The target was a RelE/StbE family addiction module toxin from Bacillota.

Target sequence: MSEKLLMEMKTYKLRYLPLFEEDVKNVAAYISHVLQNPDAAHNLIDDVETAILNMLYHPAIYEKVFSQCERVNPYYRIYVKNYTIYYVILDDIVEIRRFLYNGRDMNRLI

Starting minibinder sequence: MSRREAAREEAGGPEVDERMDRRLVGPDYEDDELGLYLIRVKDLYAVIRLADGELRIYYLTDDEREAAEAYRAVLRRLRREAEEAAQ

Co-folded model of the target and the binder:
């Protein structure tokens, strides 16, 4: 990788909302303790981290969430198994906001 | 206190520390003073910086050799910037 090419890449600061962290923790705890499958919980966390890393390469190319409210900074979403990660782009910051089961009441939750 | 230790404290303690340590590729790809690290998650390598309570991703690749080259390039850039700021 040439130094010139590396200097031309846009970098983003990654920020997690506490509510996103709680979402992930609750899902992982459910899989690990209620379903008694700690390996699946670990794999899910790794899949979430991998999805976020891949998204940060070009965060604005992913699906925008349509909203009844006009927003300066639209919500974006990416899918990880049965869950959806919701995030926004604030200049050079990508802020991860929610980790929700697919298709549930997203208009109320985001 | 190193940037890694400061970021570790902000990210929430021992469990986060243990997870980060397992993702470090090795001591040749760590610079605690600058907060620059090469990490691996599954089949992906990332050159990251932990500074001022923020995580930045400078490069992402599935090729280990490319990742090592990217780490070294970012390290050289950051060292050069630090030297210029000291003048």
């Amino acid at each position: 990788m040439s130094e010139k090419l590396l200097m031309e890449m846009k970098t983003y600061k990654l920020r997690y909302l506490p509510l996103f962290e709680e979402d992930v923790k609750n899902v992982a705890a459910y899989i690990s303790h209620v379903l008694q499958n700690p390996d699946a919980a670990h794999n899910l966390i790794d899949d979430v981290e991998t999805a976020i890393l891949n998204m940060l390469y070009h965060p604005a190319i992913y699906e925008k969430v349509f909203s009844q409210c006009e927003r300066v900074n639209p919500y974006y979403r990416i899918y990880v198994k049965n869950y959806t990660i919701y995030y926004v782009i604030l200049d050079d910051i990508v802020e991860i906001r929610r980790f929700l089961y697919n298709g549930r009441d997203m208009n109320r939750l985001i | 206190m190193s940037r890694r230790e400061a970021a570790r404290e902000e990210a929430g303690g021992p469990e986060v520390d243990e997870r980060m340590d397992r993702r470090l590729v090795g001591p040749d790809y760590e610079d605690d003073e600058l907060g620059l690290y090469l990490i691996r998650v599954k089949d992906l390598y990332a050159v990251i910086r932990l500074a001022d309570g923020e995580l930045r991703i400078y490069y992402l690749t599935d090729d280990e050799r490319e990742a090592a080259e990217a780490y070294r390039a970012v390290l050289r850039r950051l060292r050069r910037e630090a030297e210029e700021a000291a003048q």

All structures and binding outcomes here were computed, and none was measured in an experiment.

The first mutant, L60A in the binder's third strand, gave essentially no predicted change from the starting design. Alanine removed most of a large hydrophobic side chain, but neither version could be placed reliably on the target, so there were no trustworthy contacts to compare. The starting sequence remained the working design.

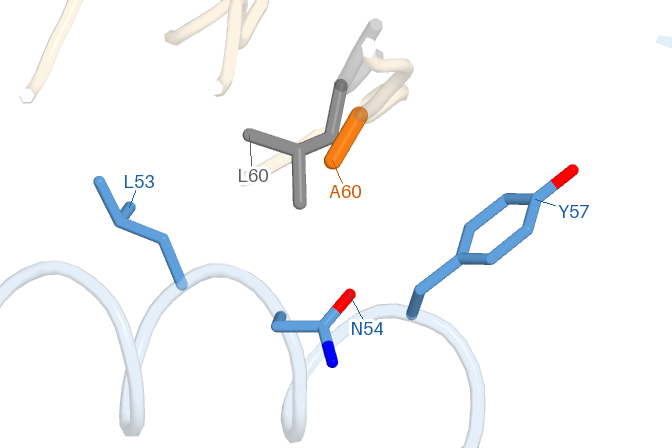
Binder substitution L60A, with the old side chain in gray, the new one in orange and target residues L53, N54 and Y57 in blue. The close-ups each come from a single predicted structure, whose polar contacts are dashed; the discussion ignores those that don't recur across predictions.

With V74S made in the binder's third helix, binding was predicted to be poorer. Serine put a small polar group in place of a hydrophobic one, which might have cost some nonpolar packing. The binding mode was uncertain before and after, so no particular contact could be blamed.

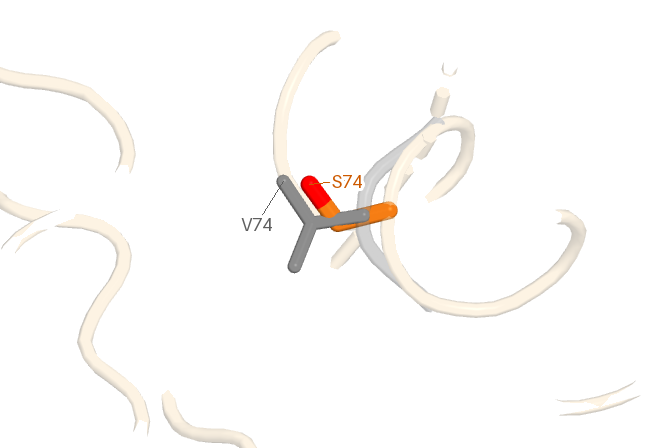
Binder substitution V74S, with the old binder laid onto the new pose and no target residue near enough to draw.

Against the target, the V74A form was computed to perform worse than the working design, again without a dependable placement. Alanine is nonpolar and suits helices, so serine's polarity alone could not account for both results. A shared loss of valine's bulk seemed more plausible, and V74 stayed.

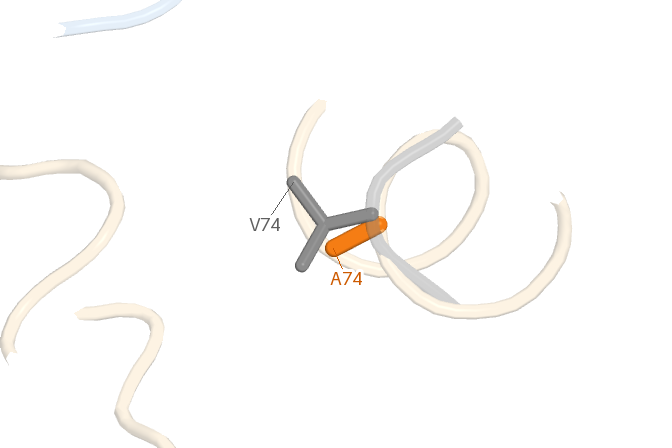
Binder substitution V74A, with the old binder overlaid on the new pose and no target residue within drawing range.

Incorporating E54S in the binder's third strand was expected to reduce affinity. The substitution removed a negative charge and shortened the side chain. Either could have mattered, but with neither form docked convincingly, the two effects could not be told apart.

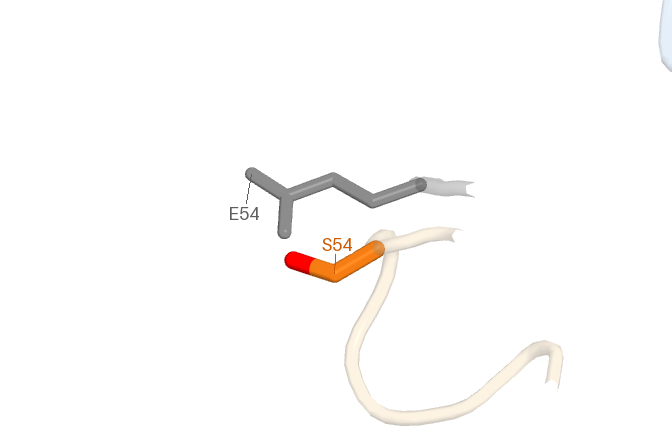
Binder substitution E54S, with the old binder superimposed on the new pose and no target residue close enough to show.

V41N, in the binder's first strand, was a predicted regression from the working design. Valine is hydrophobic and β-branched, which suits a strand, whereas asparagine is polar and favors strands less. That offered a possible reason, though the unresolved interface supplied no contacts to support it.

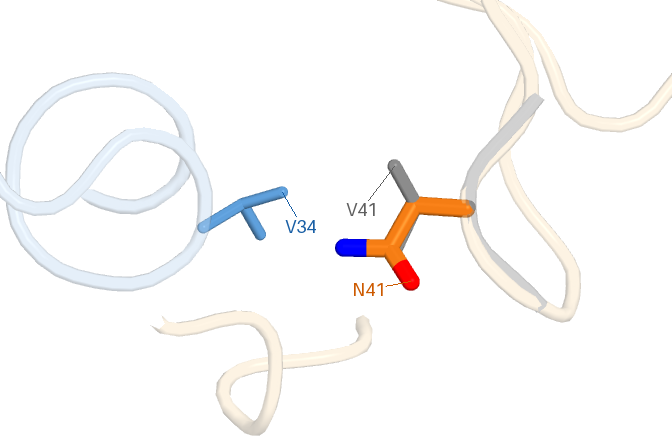
Binder substitution V41N beside target V34, with the old binder laid onto the new pose.

If L55V was made in the binder's third strand, modelled binding was poorer. Valine kept the position hydrophobic but shortened its reach, so side-chain length or shape may have mattered. Neither form had a well-defined position on the target, and the starting sequence was retained.

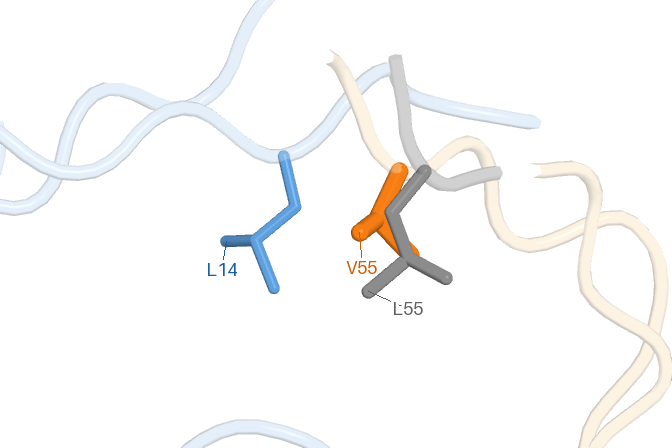
Binder substitution L55V, shown with target L14.

The R56Y form, also altered in the third strand, was predicted to perform better than the working design. Where the arginine version had no reliable placement, the binder now settled onto the target with Y56 lying against target strand residues T11 and K13. An aromatic ring can cover a threonine methyl group and the aliphatic stem of a lysine, while arginine would probably have brought positive charge close to target K13. R56Y was carried forward.

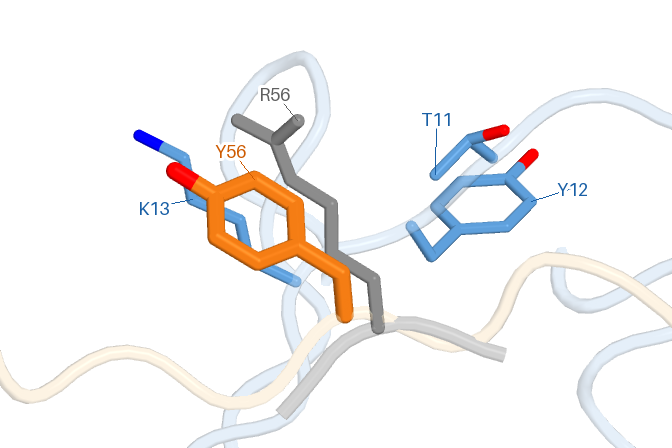
Binder substitution R56Y, shown with target T11, Y12 and K13.

Incorporating Y58A into this new working design sharply reduced predicted affinity. Binder Y58, in the third strand, had only grazed target L6, M9 and T11, yet the alanine mutant lost its defined binding mode. Such light contacts did not explain so large a drop. The ring may also have supported the binder's own structure.

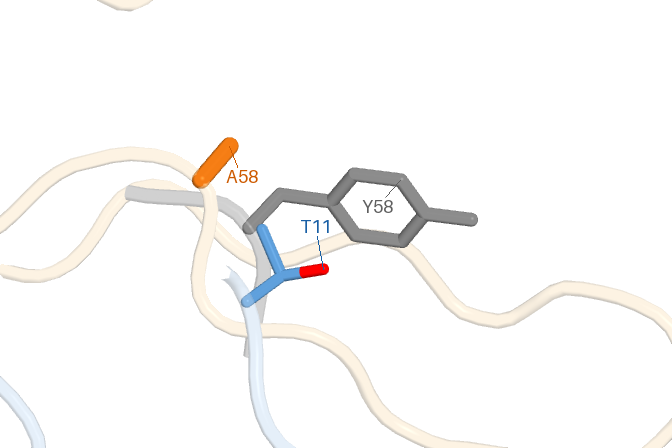
Binder substitution Y58A, shown with target T11.

Y59L, at the next strand position, was a large computed regression from the working design. Binder Y59 had rested against L6 in the target's N-terminal helix, and with leucine the complex could no longer be modelled with confidence. Hydrophobicity alone appeared insufficient, suggesting a need for the reach or flat face of a ring.

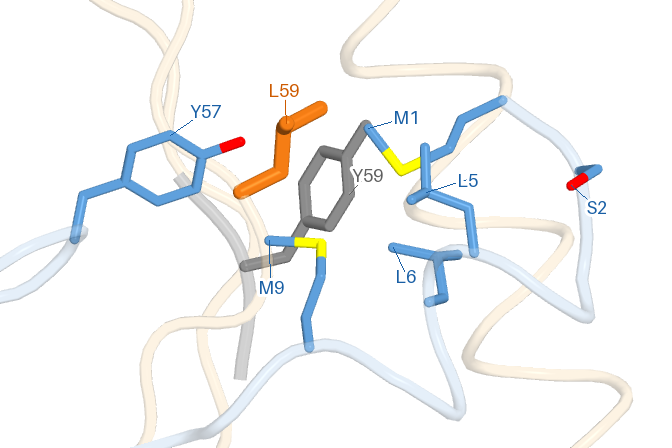
Binder substitution Y59L, shown with target M1, S2, L5, L6, M9 and Y57.

When L44F was made in the binder's second strand, binding was expected to be far poorer. L44 had contacted L53 on a target helix, while the phenylalanine mutant found no convincing placement. Both side chains are hydrophobic, so a likely problem was fitting a larger, more rigid group into the same space.

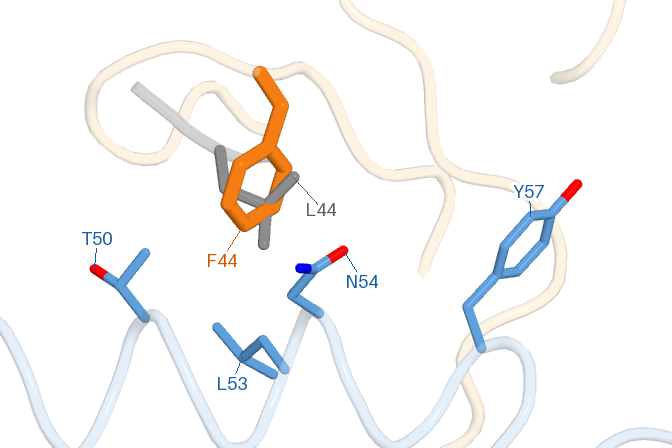
Binder substitution L44F, shown with target T50, L53, N54 and Y57.

The Y56E form performed worse than the working design in the predictions. The binder lost the ring that had covered target T11 and K13, and its position became uncertain again. Glutamate could in principle have paired with that lysine, but both charged residues tried here trailed tyrosine, which suggested that packing mattered more than charge pairing. Y56 stayed.

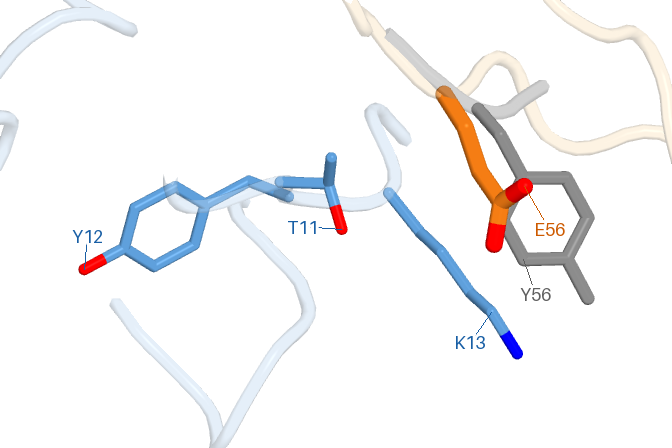
Binder substitution Y56E, shown with target T11, Y12 and K13.

Incorporating K42R in a binder loop boosted predicted affinity. Lysine had lain against target D46 and formed a salt bridge with target D47. Arginine kept those contacts, added a salt bridge to target D46 and donated a hydrogen bond to the backbone of target N43. Elsewhere, binder R19 gained a salt bridge with target E49. The broad guanidinium group can engage several acceptors at once, which plausibly suited this acidic helix. The working design became R56Y/K42R.

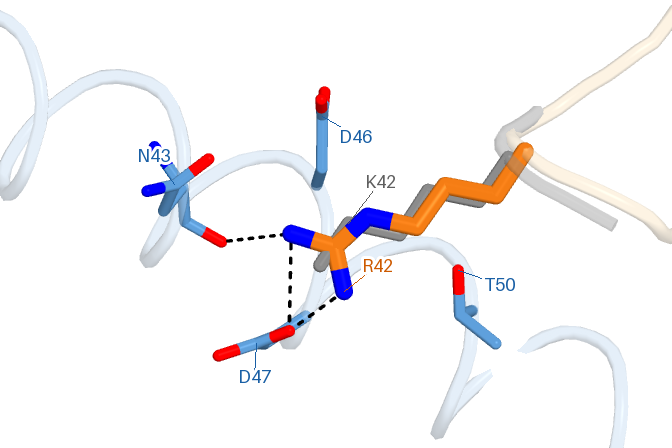
Binder substitution K42R, shown with target N43, D46, D47 and T50.

L60V, in the binder's third strand, was a large predicted improvement on the working design. Leucine had touched target M9, L53, L56 and Y57, with a backbone hydrogen bond to that tyrosine, whereas valine touched only target M9 and L53.

The surroundings also rearranged. Binder L44 moved from target L53 to target T50, binder A46 met target L53, and binder Y58 settled against target T11. Binder Y59 lost contact with target M1, and binder T61 lost a backbone hydrogen bond to target Y57. The compact, strand-favoring valine may have let the whole sheet seat better, even as its own contacts shrank. L60V joined the working design.

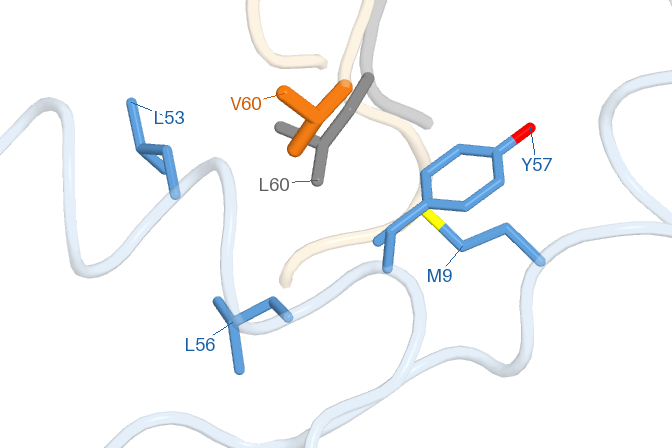
Binder substitution L60V, shown with target M9, L53, L56 and Y57.

With E15L made in the binder's second helix, modelled binding was comparable. Glutamate had sat near the like charge of target E21. Leucine instead contacted target E49 and L53, with a backbone hydrogen bond to the former. Binder P14 also gained packing against target Y16 and F20 and a backbone hydrogen bond to that tyrosine. However, binder R23 lost its salt bridge to target D46, and binder Y59 lost both its packing and its hydrogen bond with target Y57. The gains and losses may have cancelled, and E15 was kept.

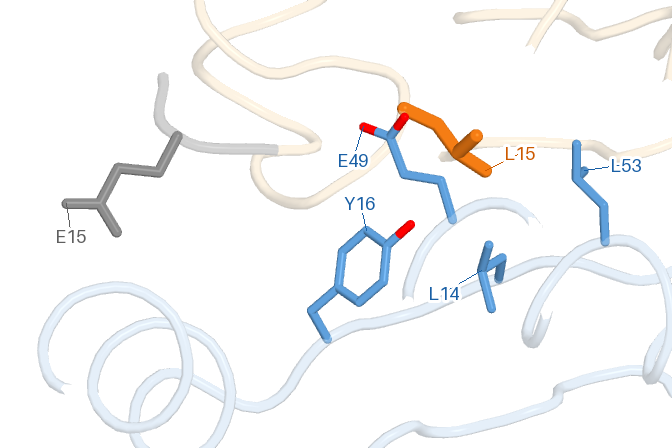
Binder substitution E15L with target L14, Y16, E49 and L53, the old binder overlaid on the new pose.

Against the target, the Y56T form was predicted to be on a par with the working design. Threonine only brushed target T11, Y12 and K13, where tyrosine had made firmer contact with the threonine and lysine, and binder Y59 stopped packing against target Y57. A ring at binder position 56 therefore seemed dispensable in this background. Tyrosine and threonine are both uncharged and comfortable in strands, which fitted all the variants here better than packing alone did. Y56 was retained.

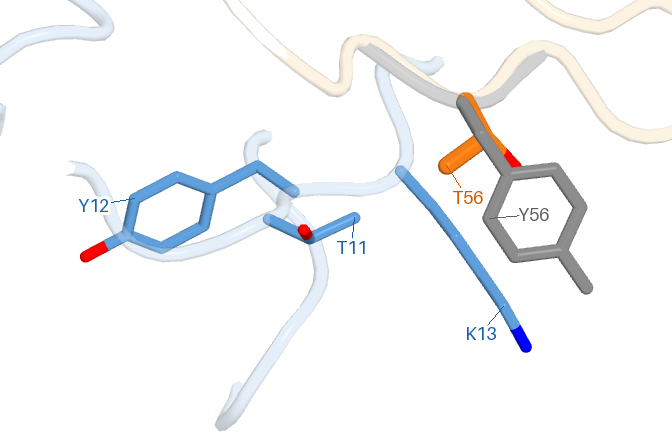
Binder substitution Y56T, shown with target T11, Y12 and K13.

Incorporating Y59F left expected affinity about the same. By this stage, binder Y59 lay against target L5, L6, M9 and Y57 and was hydrogen-bonded to the last. Phenylalanine kept the contacts with target L5, L6 and M9 but gave up both interactions with target Y57. The ring on that hydrophobic patch apparently mattered more than the hydroxyl. The working design kept its tyrosine.

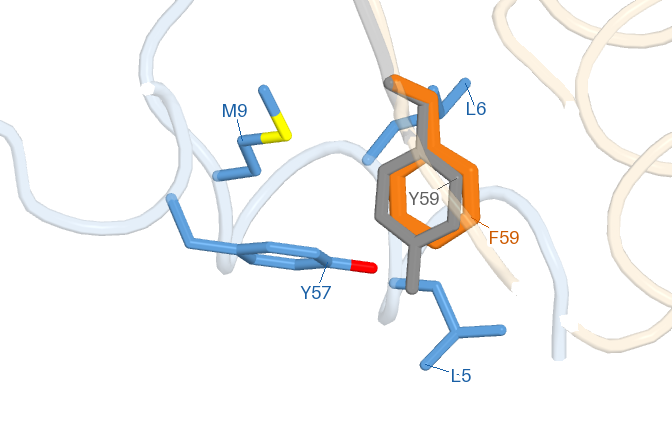
Binder substitution Y59F, shown with target L5, L6, M9 and Y57.

R42V gave no appreciable computed change from the working design. There, binder R42 had a hydrogen bond to the backbone of target N43, contact with target D46 and a salt bridge to target D47. Valine preserved only the packing against target D46. The contacts did not explain the tie, which cautioned against treating arginine's polar bonds as essential once V60 was present. R42 stayed.

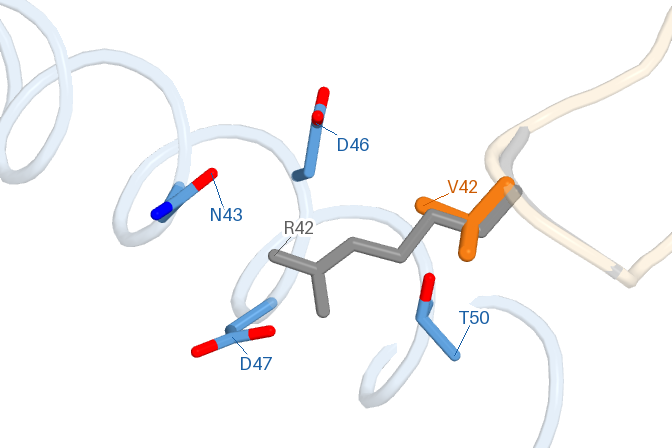
Binder substitution R42V, shown with target N43, D46, D47 and T50.

If Y59T was made, binding was predicted to be poorer. In place of tyrosine's contacts with target L5, L6, M9 and Y57, threonine only just reached target M9. The binder shifted, and in its third helix E66 came away from target L5 and V74 from target L6. Together with the leucine and phenylalanine mutants, this suggested that an aromatic ring at binder position 59 anchored the target's N-terminal helix. The substitution was not kept.

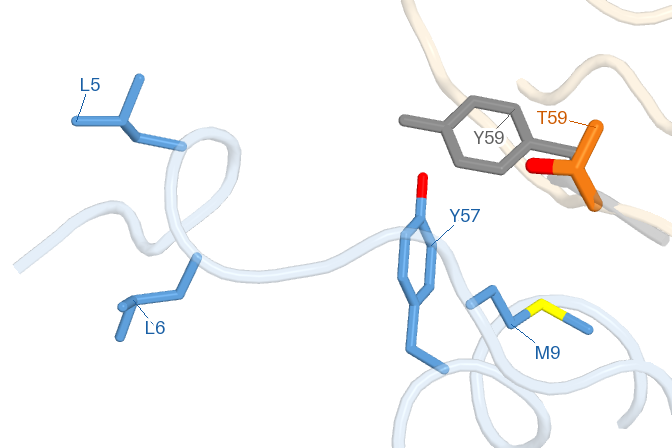
Binder substitution Y59T, shown with target L5, L6, M9 and Y57.

The best design overall was R56Y/K42R/L60V, which ranked far above the start and had a confidently predicted interface.

Final sequence: MSRREAAREEAGGPEVDERMDRRLVGPDYEDDELGLYLIRVRDLYAVIRLADGELYIYYVTDDEREAAEAYRAVLRRLRREAEEAAQ

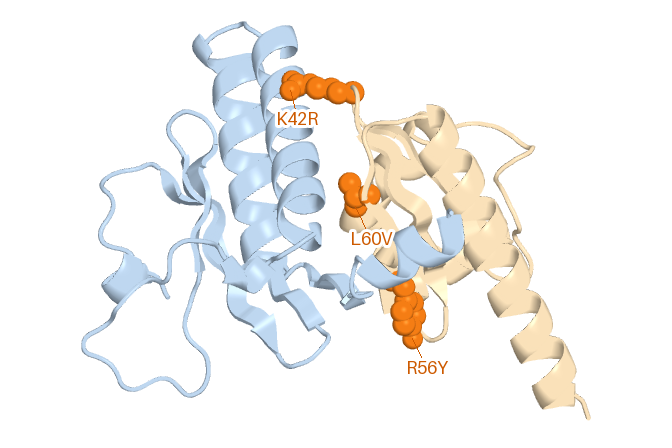
The whole final complex, with the target in pale blue, the binder in pale orange and the side chains that differ from the start as orange spheres.

For this target, the predictions favored a binder strand paired with the target's own, through backbone hydrogen bonds from binder L55 to target L14 and from binder I57 to target Y12. Along that binder strand, they favored an uncharged tyrosine or threonine at 56 beside target T11 and K13, tyrosine over alanine at 58, and tyrosine or phenylalanine at 59 against target L5, L6 and M9. At binder position 60, a compact valine against target M9 and L53 was much preferred to leucine.

The target helix bearing T50 and L53 was met by modest aliphatic side chains, binder V41, L44 and A46. Its acidic residues formed salt bridges with binder R23 and R42, although valine served about as well at 42. Binder E54 paired with target R15, and binder V74 rested on target L6. The substitutions at binder positions 41, 54, 55 and 74 were tested only while the binding mode was uncertain, so these final contacts offered no more than a possible reason for preferring the original residues.

The binder changes that the predictions disfavored were arginine or glutamate at 56, loss of the ring at 58 or 59, phenylalanine at 44, asparagine at 41, and smaller side chains at 54, 55 and 74. They also gave no net reward for new contacts that came at the expense of existing ones at binder position 15's trial, so each side chain was best judged by how the whole interface sat around it.